# Nanobody variants against a bacterial DUF4258 domain-containing protein

The binder covered a surface of its target, a bacterial DUF4258 domain-containing protein, made up of one face of a helix and the neighbouring strands and loops. It was a nanobody (VHH) of 122 residues that used all three of its binding loops. CDR1 met the helix, CDR2 reached both the helix and a strand from the middle of the target chain, and CDR3 lay against the helix and the segment near the target's N-terminus.

Target sequence: MTNAQPIAHYRISEHARNEMSRRQISESEITSVLAAPEQVEIVREGRAVYQSRFQIGDPPKLYLVRVFVDVDVIPPVVVTVYRTSKVAKYWGKE

Starting binder sequence: QLQLVESGGGLVQPGGSLRLSCEASGFTSGILGMGWYRQAPGKQRELVAFITLEGGTNYADSVKGRFTISRDNAKNTVYLQMNSLRPEDTAIYYCATLVILNRGDYDTYLYWGKGTPVTVSS

The predicted pose of the binder on its target:
Amino acid sequence: MTNAQPIAHYRISEHARNEMSRRQISESEITSVLAAPEQVEIVREGRAVYQSRFQIGDPPKLYLVRVFVDVDVIPPVVVTVYRTSKVAKYWGKE
Amino acid sequence: QLQLVESGGGLVQPGGSLRLSCEASGFTSGILGMGWYRQAPGKQRELVAFITLEGGTNYADSVKGRFTISRDNAKNTVYLQMNSLRPEDTAIYYCATLVILNRGDYDTYLYWGKGTPVTVSS
């Protein structure tokens, strides 16, 4: 059960687009995380991280996509993203 | 207009299996992924499984290891193989398609099927 409101309308900053390219994170993954986040954590007033786990590859590998969003502007702005195999490090206990 | 046709639901005993399918027609280049949600009586609709264009998958913890999502890219069809079914899996299962309408200011929409009921009972 999600703890936060999905984000259906947003912008992606130039920095985040560069990070997506460098880290090979697709628009599909970003949009999926924002539309249906598994977890949302407030990292500071006005900024949240939306995150979801994905399995991909052969054999499948588990990773976490973390999408940082400034939610105090309209539309919300994705400010950075990253992917990590260290899921347990960032996975909330809620 | 995008149309989602679901099939495969029904009544099954605990420990049994079902395979759900959903075909999207009216497809545009804006589809980013497809998945399954479910809603049990008195509960909110929840994500079950989702698959992206690139084949990345996401599963709810409650179904991980028992359910498998797959996609036939050639036919815009998504499948949910449900094994080791439990009474707690009883719900209406909805196909969903994630669509993006504007790439500049991202404007996204989850397009829903009508749902297919699944009942797991002795």

All structures and effects on binding were computed rather than measured. Residues were numbered sequentially along each chain, not by an antibody scheme. Each design made one change to the working design, meaning the best binder up to that point, and was compared with it. A change was carried forward only where stated.

## 1. Y106N

Y106N replaced a CDR3 tyrosine that rested against target Tyr10, Ile12 and Glu27. Its side chain hydrogen-bonded to Glu27, and its backbone to target His9 and the Tyr10 backbone. In the prediction, Y106N appeared detrimental to binding. The variant could not be placed reliably on the target, so its contacts were unknown. Asparagine was probably too short and polar to replace the ring.

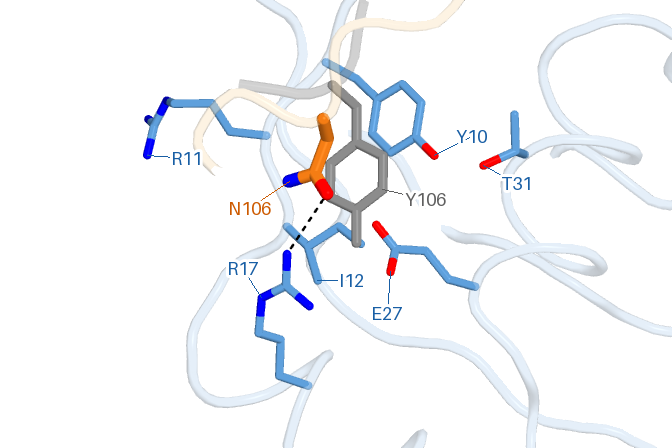
Y106N, with the old side chain in gray, the new one in orange, and target Tyr10, Arg11, Ile12, Arg17, Glu27 and Thr31 in blue. The close-ups each come from a single predicted structure, whose polar contacts are dashed; the description keeps to bonds found in a majority of the models.

## 2. I100L

I100L altered a CDR3 isoleucine that had no consistent contact with the target. The change left predicted binding level with that of the working design. Leu100 only grazed target Glu27, suggesting that the branching of this hydrophobic side chain mattered little.

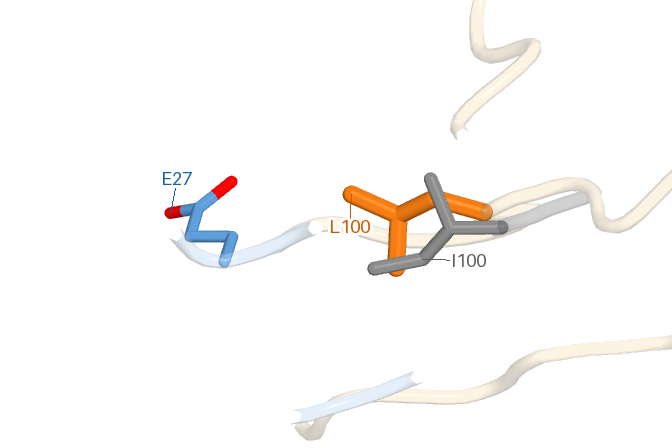
I100L beside target Glu27.

## 3. D107T

D107T replaced a CDR3 aspartate in marginal contact with target Ala8 and His9. It was predicted to render the binder more potent at binding the target, and it was carried forward. Thr107 formed a hydrogen bond to His9, a plausible source of the gain. Threonine also favors an extended backbone, which may have helped the flanking binder residues, Tyr106 and Thr108, pair with the target backbone.

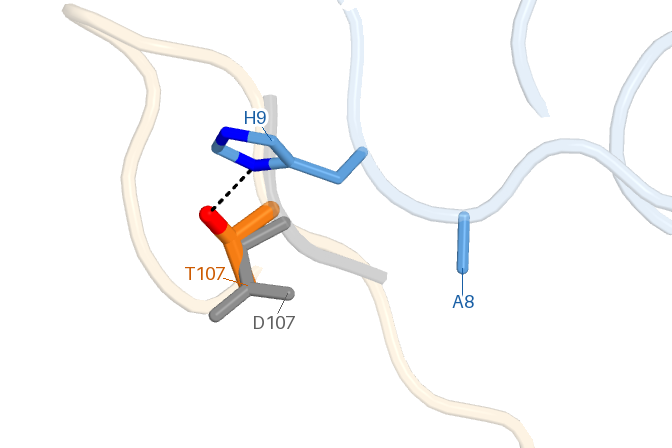
D107T with target Ala8 and His9.

## 4. Y106F

Y106F removed the hydroxyl from binder Tyr106, which now lay against target Tyr10, Ile12, Arg17 and Glu27 and hydrogen-bonded to Glu27. With Y106F in place, computed binding was weaker than for the working design. Phe106 kept the packing and the backbone pairing with Tyr10, but the bonds to Glu27 and target His9 disappeared, as did backbone bonds from binder Leu32 and Leu53 to target Ser28. The ring alone seemed insufficient, probably because it could not donate a hydrogen bond to the Glu27 carboxylate.

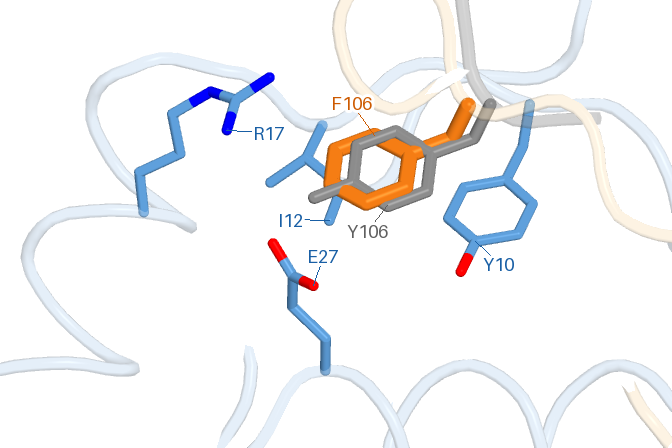
Y106F among target Tyr10, Ile12, Arg17 and Glu27.

## 5. R103Y

R103Y replaced a CDR3 arginine that formed a salt bridge with target Glu27. In comparison to the working design, the binder carrying R103Y showed a large loss of predicted affinity. No dependable model of the bound variant emerged. Tyrosine lacks the positive charge that complemented Glu27, which was the likeliest explanation.

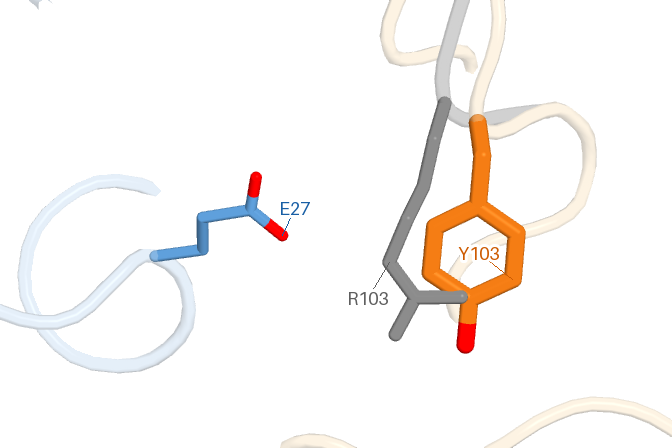
R103Y beside target Glu27.

## 6. G56L

G56L added a bulky side chain at a CDR2 glycine that lightly brushed target Phe54, Gln55 and Ile56. The change appeared highly detrimental to modelled binding. Leu56 pressed against target Ser28, Glu29 and Phe54, and the binder shifted. Binder Leu32 lost its hold on Ser28, and binder Thr52 left Phe54. Binder Tyr37 and Leu47 gained contacts with target Ala35 and Ala36, while binder Asp61 approached the similarly charged target Glu38. Leucine was probably too large to fit without displacing the surrounding interface.

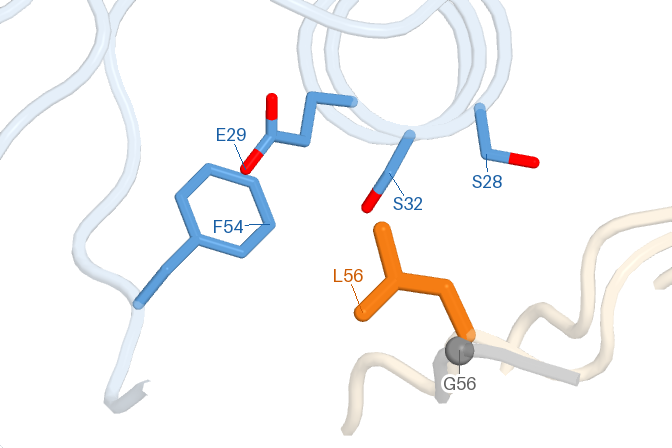
G56L, with the old binder laid onto the new pose, near target Ser28, Glu29, Ser32 and Phe54.

## 7. T52S

T52S removed a methyl group from a CDR2 threonine that leaned on target Phe54. It rendered the binder far less potent at binding in the prediction. The bound arrangement was too uncertain to interpret. The methyl may have filled space beside the aromatic ring, although that contact alone did not explain so large a loss.

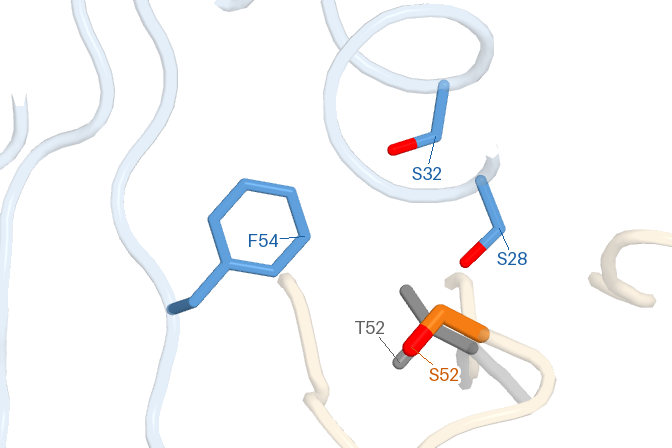
T52S with target Ser28, Ser32 and Phe54.

## 8. Y106L

Y106L put an aliphatic side chain in place of the CDR3 tyrosine that touched target Tyr10, Ile12, Arg17 and Glu27. With Y106L in place, binding was predicted to be weaker than for the working design. Leu106 still met Tyr10 and Ile12, but it reached neither Arg17 nor Glu27 and made none of the tyrosine's hydrogen bonds. The backbone bond from binder Leu53 to target Ser28 was also lost. Leucine apparently satisfied only the nonpolar part of this site.

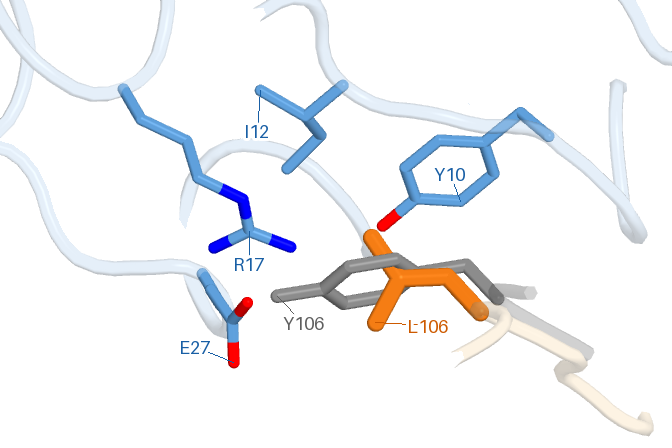
Y106L with target Tyr10, Ile12, Arg17 and Glu27.

## 9. L98Y

L98Y enlarged a CDR3 leucine seated on Thr31, Ser32 and Ala35 of the target helix. Relative to the working design, the binder carrying L98Y showed a loss of computed affinity. Tyr98 touched the same residues, but the salt bridge between binder Arg103 and target Glu27 was gone. The larger ring gained no new partner and may have disturbed the rest of CDR3.

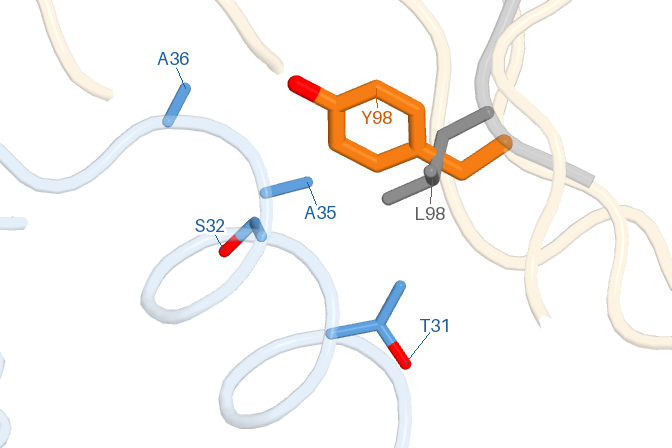
L98Y with target Thr31, Ser32, Ala35 and Ala36.

## 10. G56A

G56A added a methyl group to the CDR2 glycine that skimmed target Phe54, Gln55 and Ile56. It appeared highly beneficial to predicted binding and joined D107T in the working design. Ala56 nestled against target Phe54 and Ile56. Binder Thr52 gained contact with target Ser28 and binder Arg103 settled against target Glu27, although binder Leu53 lost its backbone bond to Ser28. Together with G56L, this suggested a small hydrophobic space with room for a methyl but not for leucine. Alanine may also have stiffened the loop.

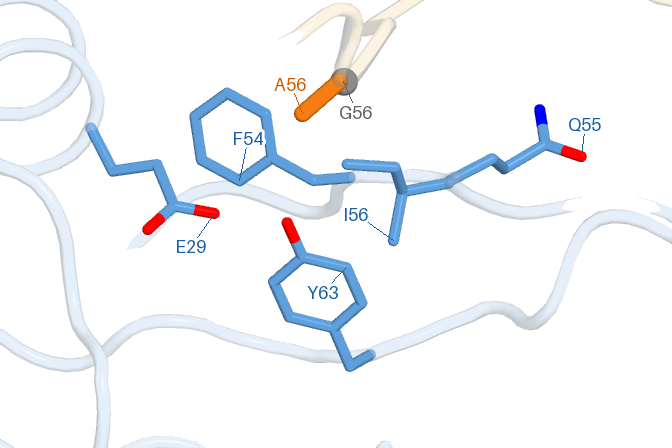
G56A with target Glu29, Phe54, Gln55, Ile56 and Tyr63.

## 11. N58E

N58E replaced a CDR2 asparagine that lay on target Phe54 and hydrogen-bonded to target Glu38 and the Arg53 backbone. The change sent predicted binding far below that of the working design. Glu58 touched Glu38 and Phe54 but lost the hydrogen bonds. In CDR3, Asp105 parted from target Arg11, and Arg103 no longer lay snugly against target Glu27. Repulsion between the adjacent carboxylates of Glu58 and Glu38 was the likely cause.

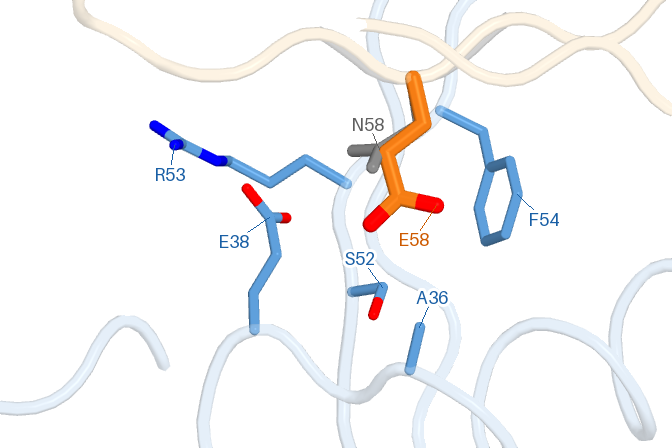
N58E with target Ala36, Glu38, Ser52, Arg53 and Phe54.

## 12. Y106F

Y106F was made again, this time in the binder containing Ala56, where Tyr106 touched target Tyr10 and Ile12 and hydrogen-bonded to target Glu27. The change was computed to render the binder less potent at binding. Phe106 preserved the ring contacts and backbone pairing and also met target Arg17. However, it lacked the bond to Glu27, and binder Arg103 lost its packing against that glutamate. A loss in both backgrounds strengthened the inference that the hydroxyl mattered.

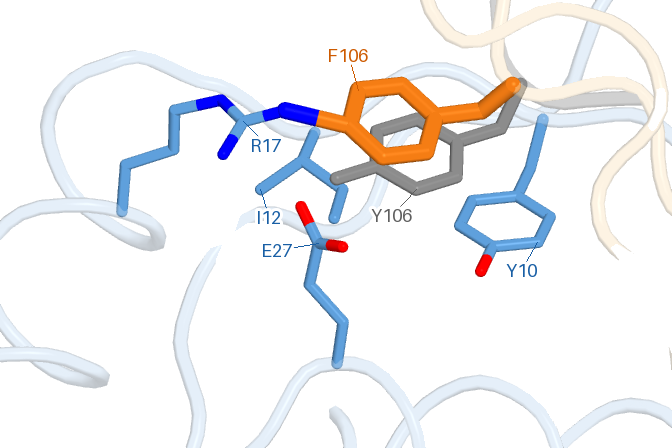
Y106F with target Tyr10, Ile12, Arg17 and Glu27.

## 13. L32Q

L32Q replaced a CDR1 leucine that sat against target Ser28 and Thr31 and bonded to Ser28 through its backbone. With L32Q in place, modelled binding was stronger than for the working design, and the change was kept. Gln32 retained those contacts and added hydrogen bonds to the side chain and backbone of Ser28. Its amide, which can both donate and accept hydrogen bonds, seemed better matched to this polar stretch of helix.

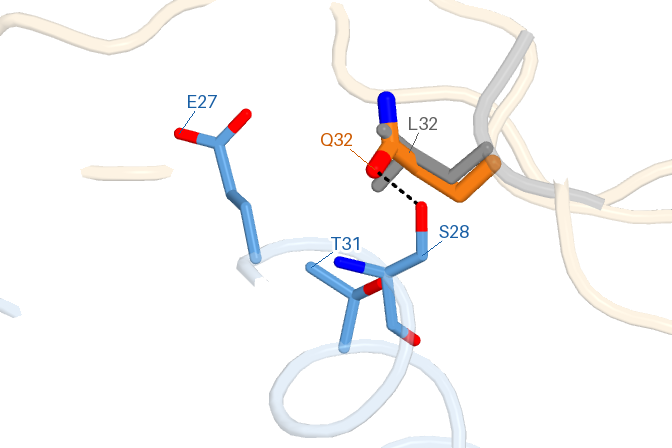
L32Q with target Glu27, Ser28 and Thr31.

## 14. G55R

G55R placed a long, charged side chain at a CDR2 glycine on the fringe of target Gln55 and Ile56. Compared with the working design, the binder carrying G55R showed essentially no change in predicted affinity. Arg55 made only the same glancing contacts, and binder Thr52 lost its contact with target Phe54. The arginine probably extended into solvent.

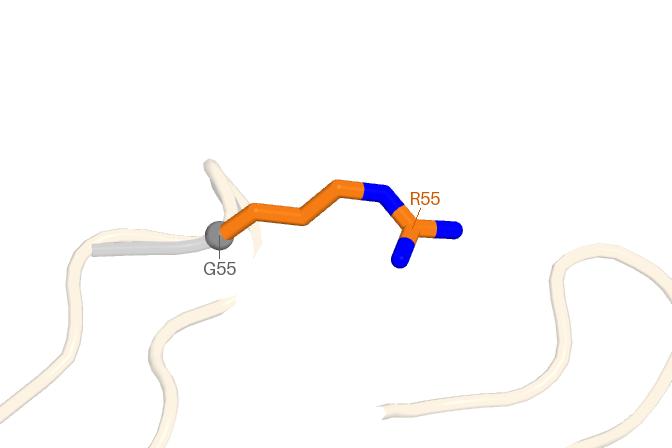
G55R, with no target residue close enough to be drawn.

## 15. N58R

N58R introduced a positive charge at the CDR2 asparagine that engaged target Glu38, Phe54 and the Arg53 backbone. It appeared largely inconsequential for computed binding. Arg58 stayed on Phe54 but hydrogen-bonded instead to target Ser32, Ser52 and the Ala36 backbone. The new bonds presumably offset those lost. Tolerance of so long a side chain suggested that charge, rather than size, had been the difficulty with N58E.

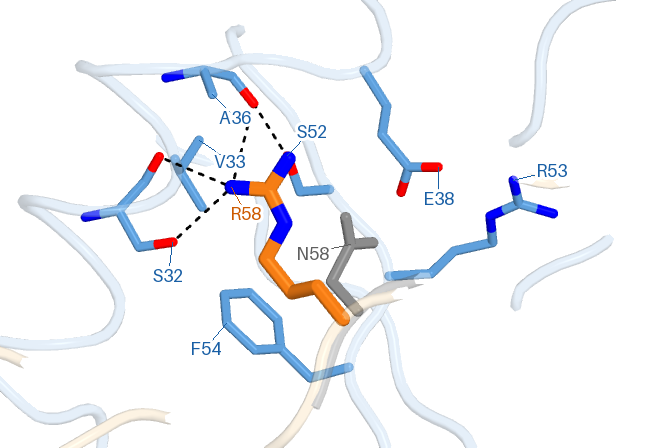
N58R with target Ser32, Val33, Ala36, Glu38, Ser52, Arg53 and Phe54.

## 16. Q32D

Q32D substituted a shorter, acidic residue for the CDR1 glutamine that hydrogen-bonded to target Ser28 and rested on Ser28 and Thr31. Predicted binding went down relative to the working design. Asp32 kept only the bond from its own backbone to Ser28, and binder Arg103 lost its packing against target Glu27. Aspartate probably lacked the reach of leucine or glutamine, and its side chain could not donate hydrogen bonds as the amide could.

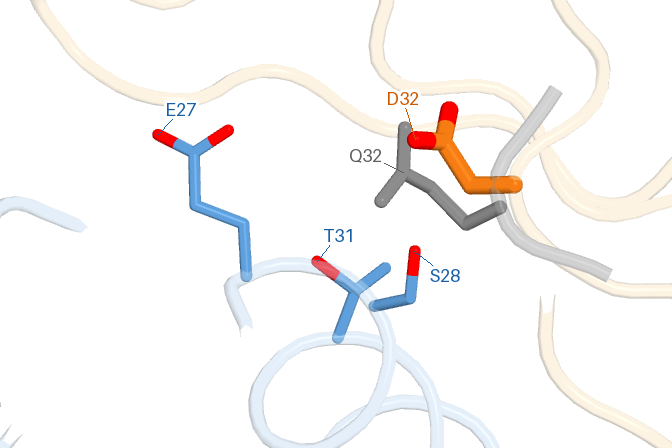
Q32D with target Glu27, Ser28 and Thr31.

## 17. Y59L

Y59L replaced a CDR2 tyrosine in faint contact with target Glu38, Arg53 and Gln55. In the prediction, it left the binder neither appreciably more nor less potent at binding. Leu59 merely brushed Glu38, consistent with a peripheral position where neither side chain contributed much.

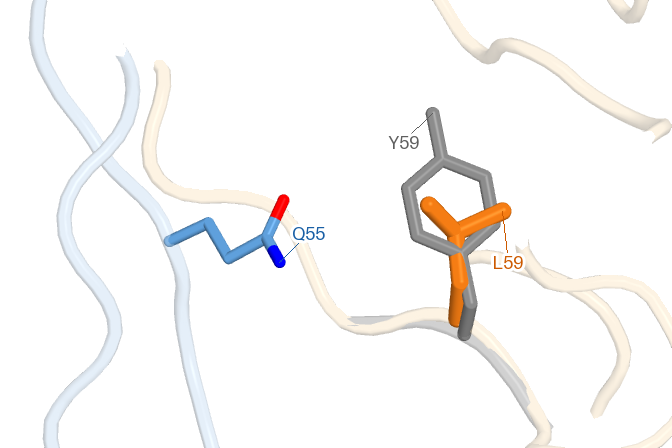
Y59L near target Gln55.

## The resulting binder

The best design overall was design 13, which combined L32Q, G56A and D107T. It was predicted to bind far better than the starting binder, and its interface was modelled with confidence.

Final binder sequence: QLQLVESGGGLVQPGGSLRLSCEASGFTSGIQGMGWYRQAPGKQRELVAFITLEGATNYADSVKGRFTISRDNAKNTVYLQMNSLRPEDTAIYYCATLVILNRGDYTTYLYWGKGTPVTVSS

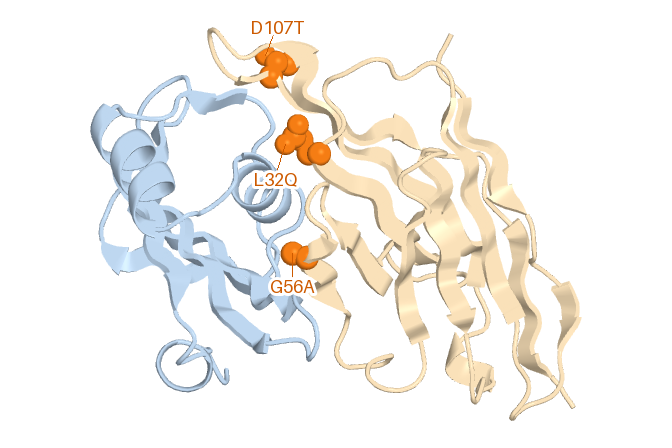
The whole final complex, with the target in pale blue, the binder in pale orange and the side chains that differ from the start as orange spheres.

## What the predictions favored against this target

The favored binder paired its backbone with the target's in both CDR2 and CDR3: binder Thr57 with target Gln55, Tyr106 with target Tyr10, and Thr108 with target Ala8.

In CDR3, the predictions favored tyrosine at position 106, with its ring against target Tyr10 and Ile12 and its hydroxyl bonded to target Glu27. Asparagine, leucine and phenylalanine all fell short there. They also favored arginine over tyrosine at 103, opposite the same glutamate; threonine over aspartate at 107, beside target His9; and leucine over the bulkier tyrosine at 98, on the helix.

Around target Phe54, they favored closely sized CDR2 side chains: threonine rather than serine at 52, and alanine rather than glycine or leucine at 56. Binder position 58 accepted the hydrogen-bond donors asparagine and arginine. In CDR1, position 32 did best with glutamine, which was long enough to lie on the helix and able to bond to target Ser28. Binder positions 55, 59 and 100 were indifferent to the single change tried at each.

The predictions argued against acidic side chains at binder positions 32, 58 and 107, excess bulk at 56 and 98, trimming binder Thr52, and removing the hydroxyl or the positive charge that faced target Glu27.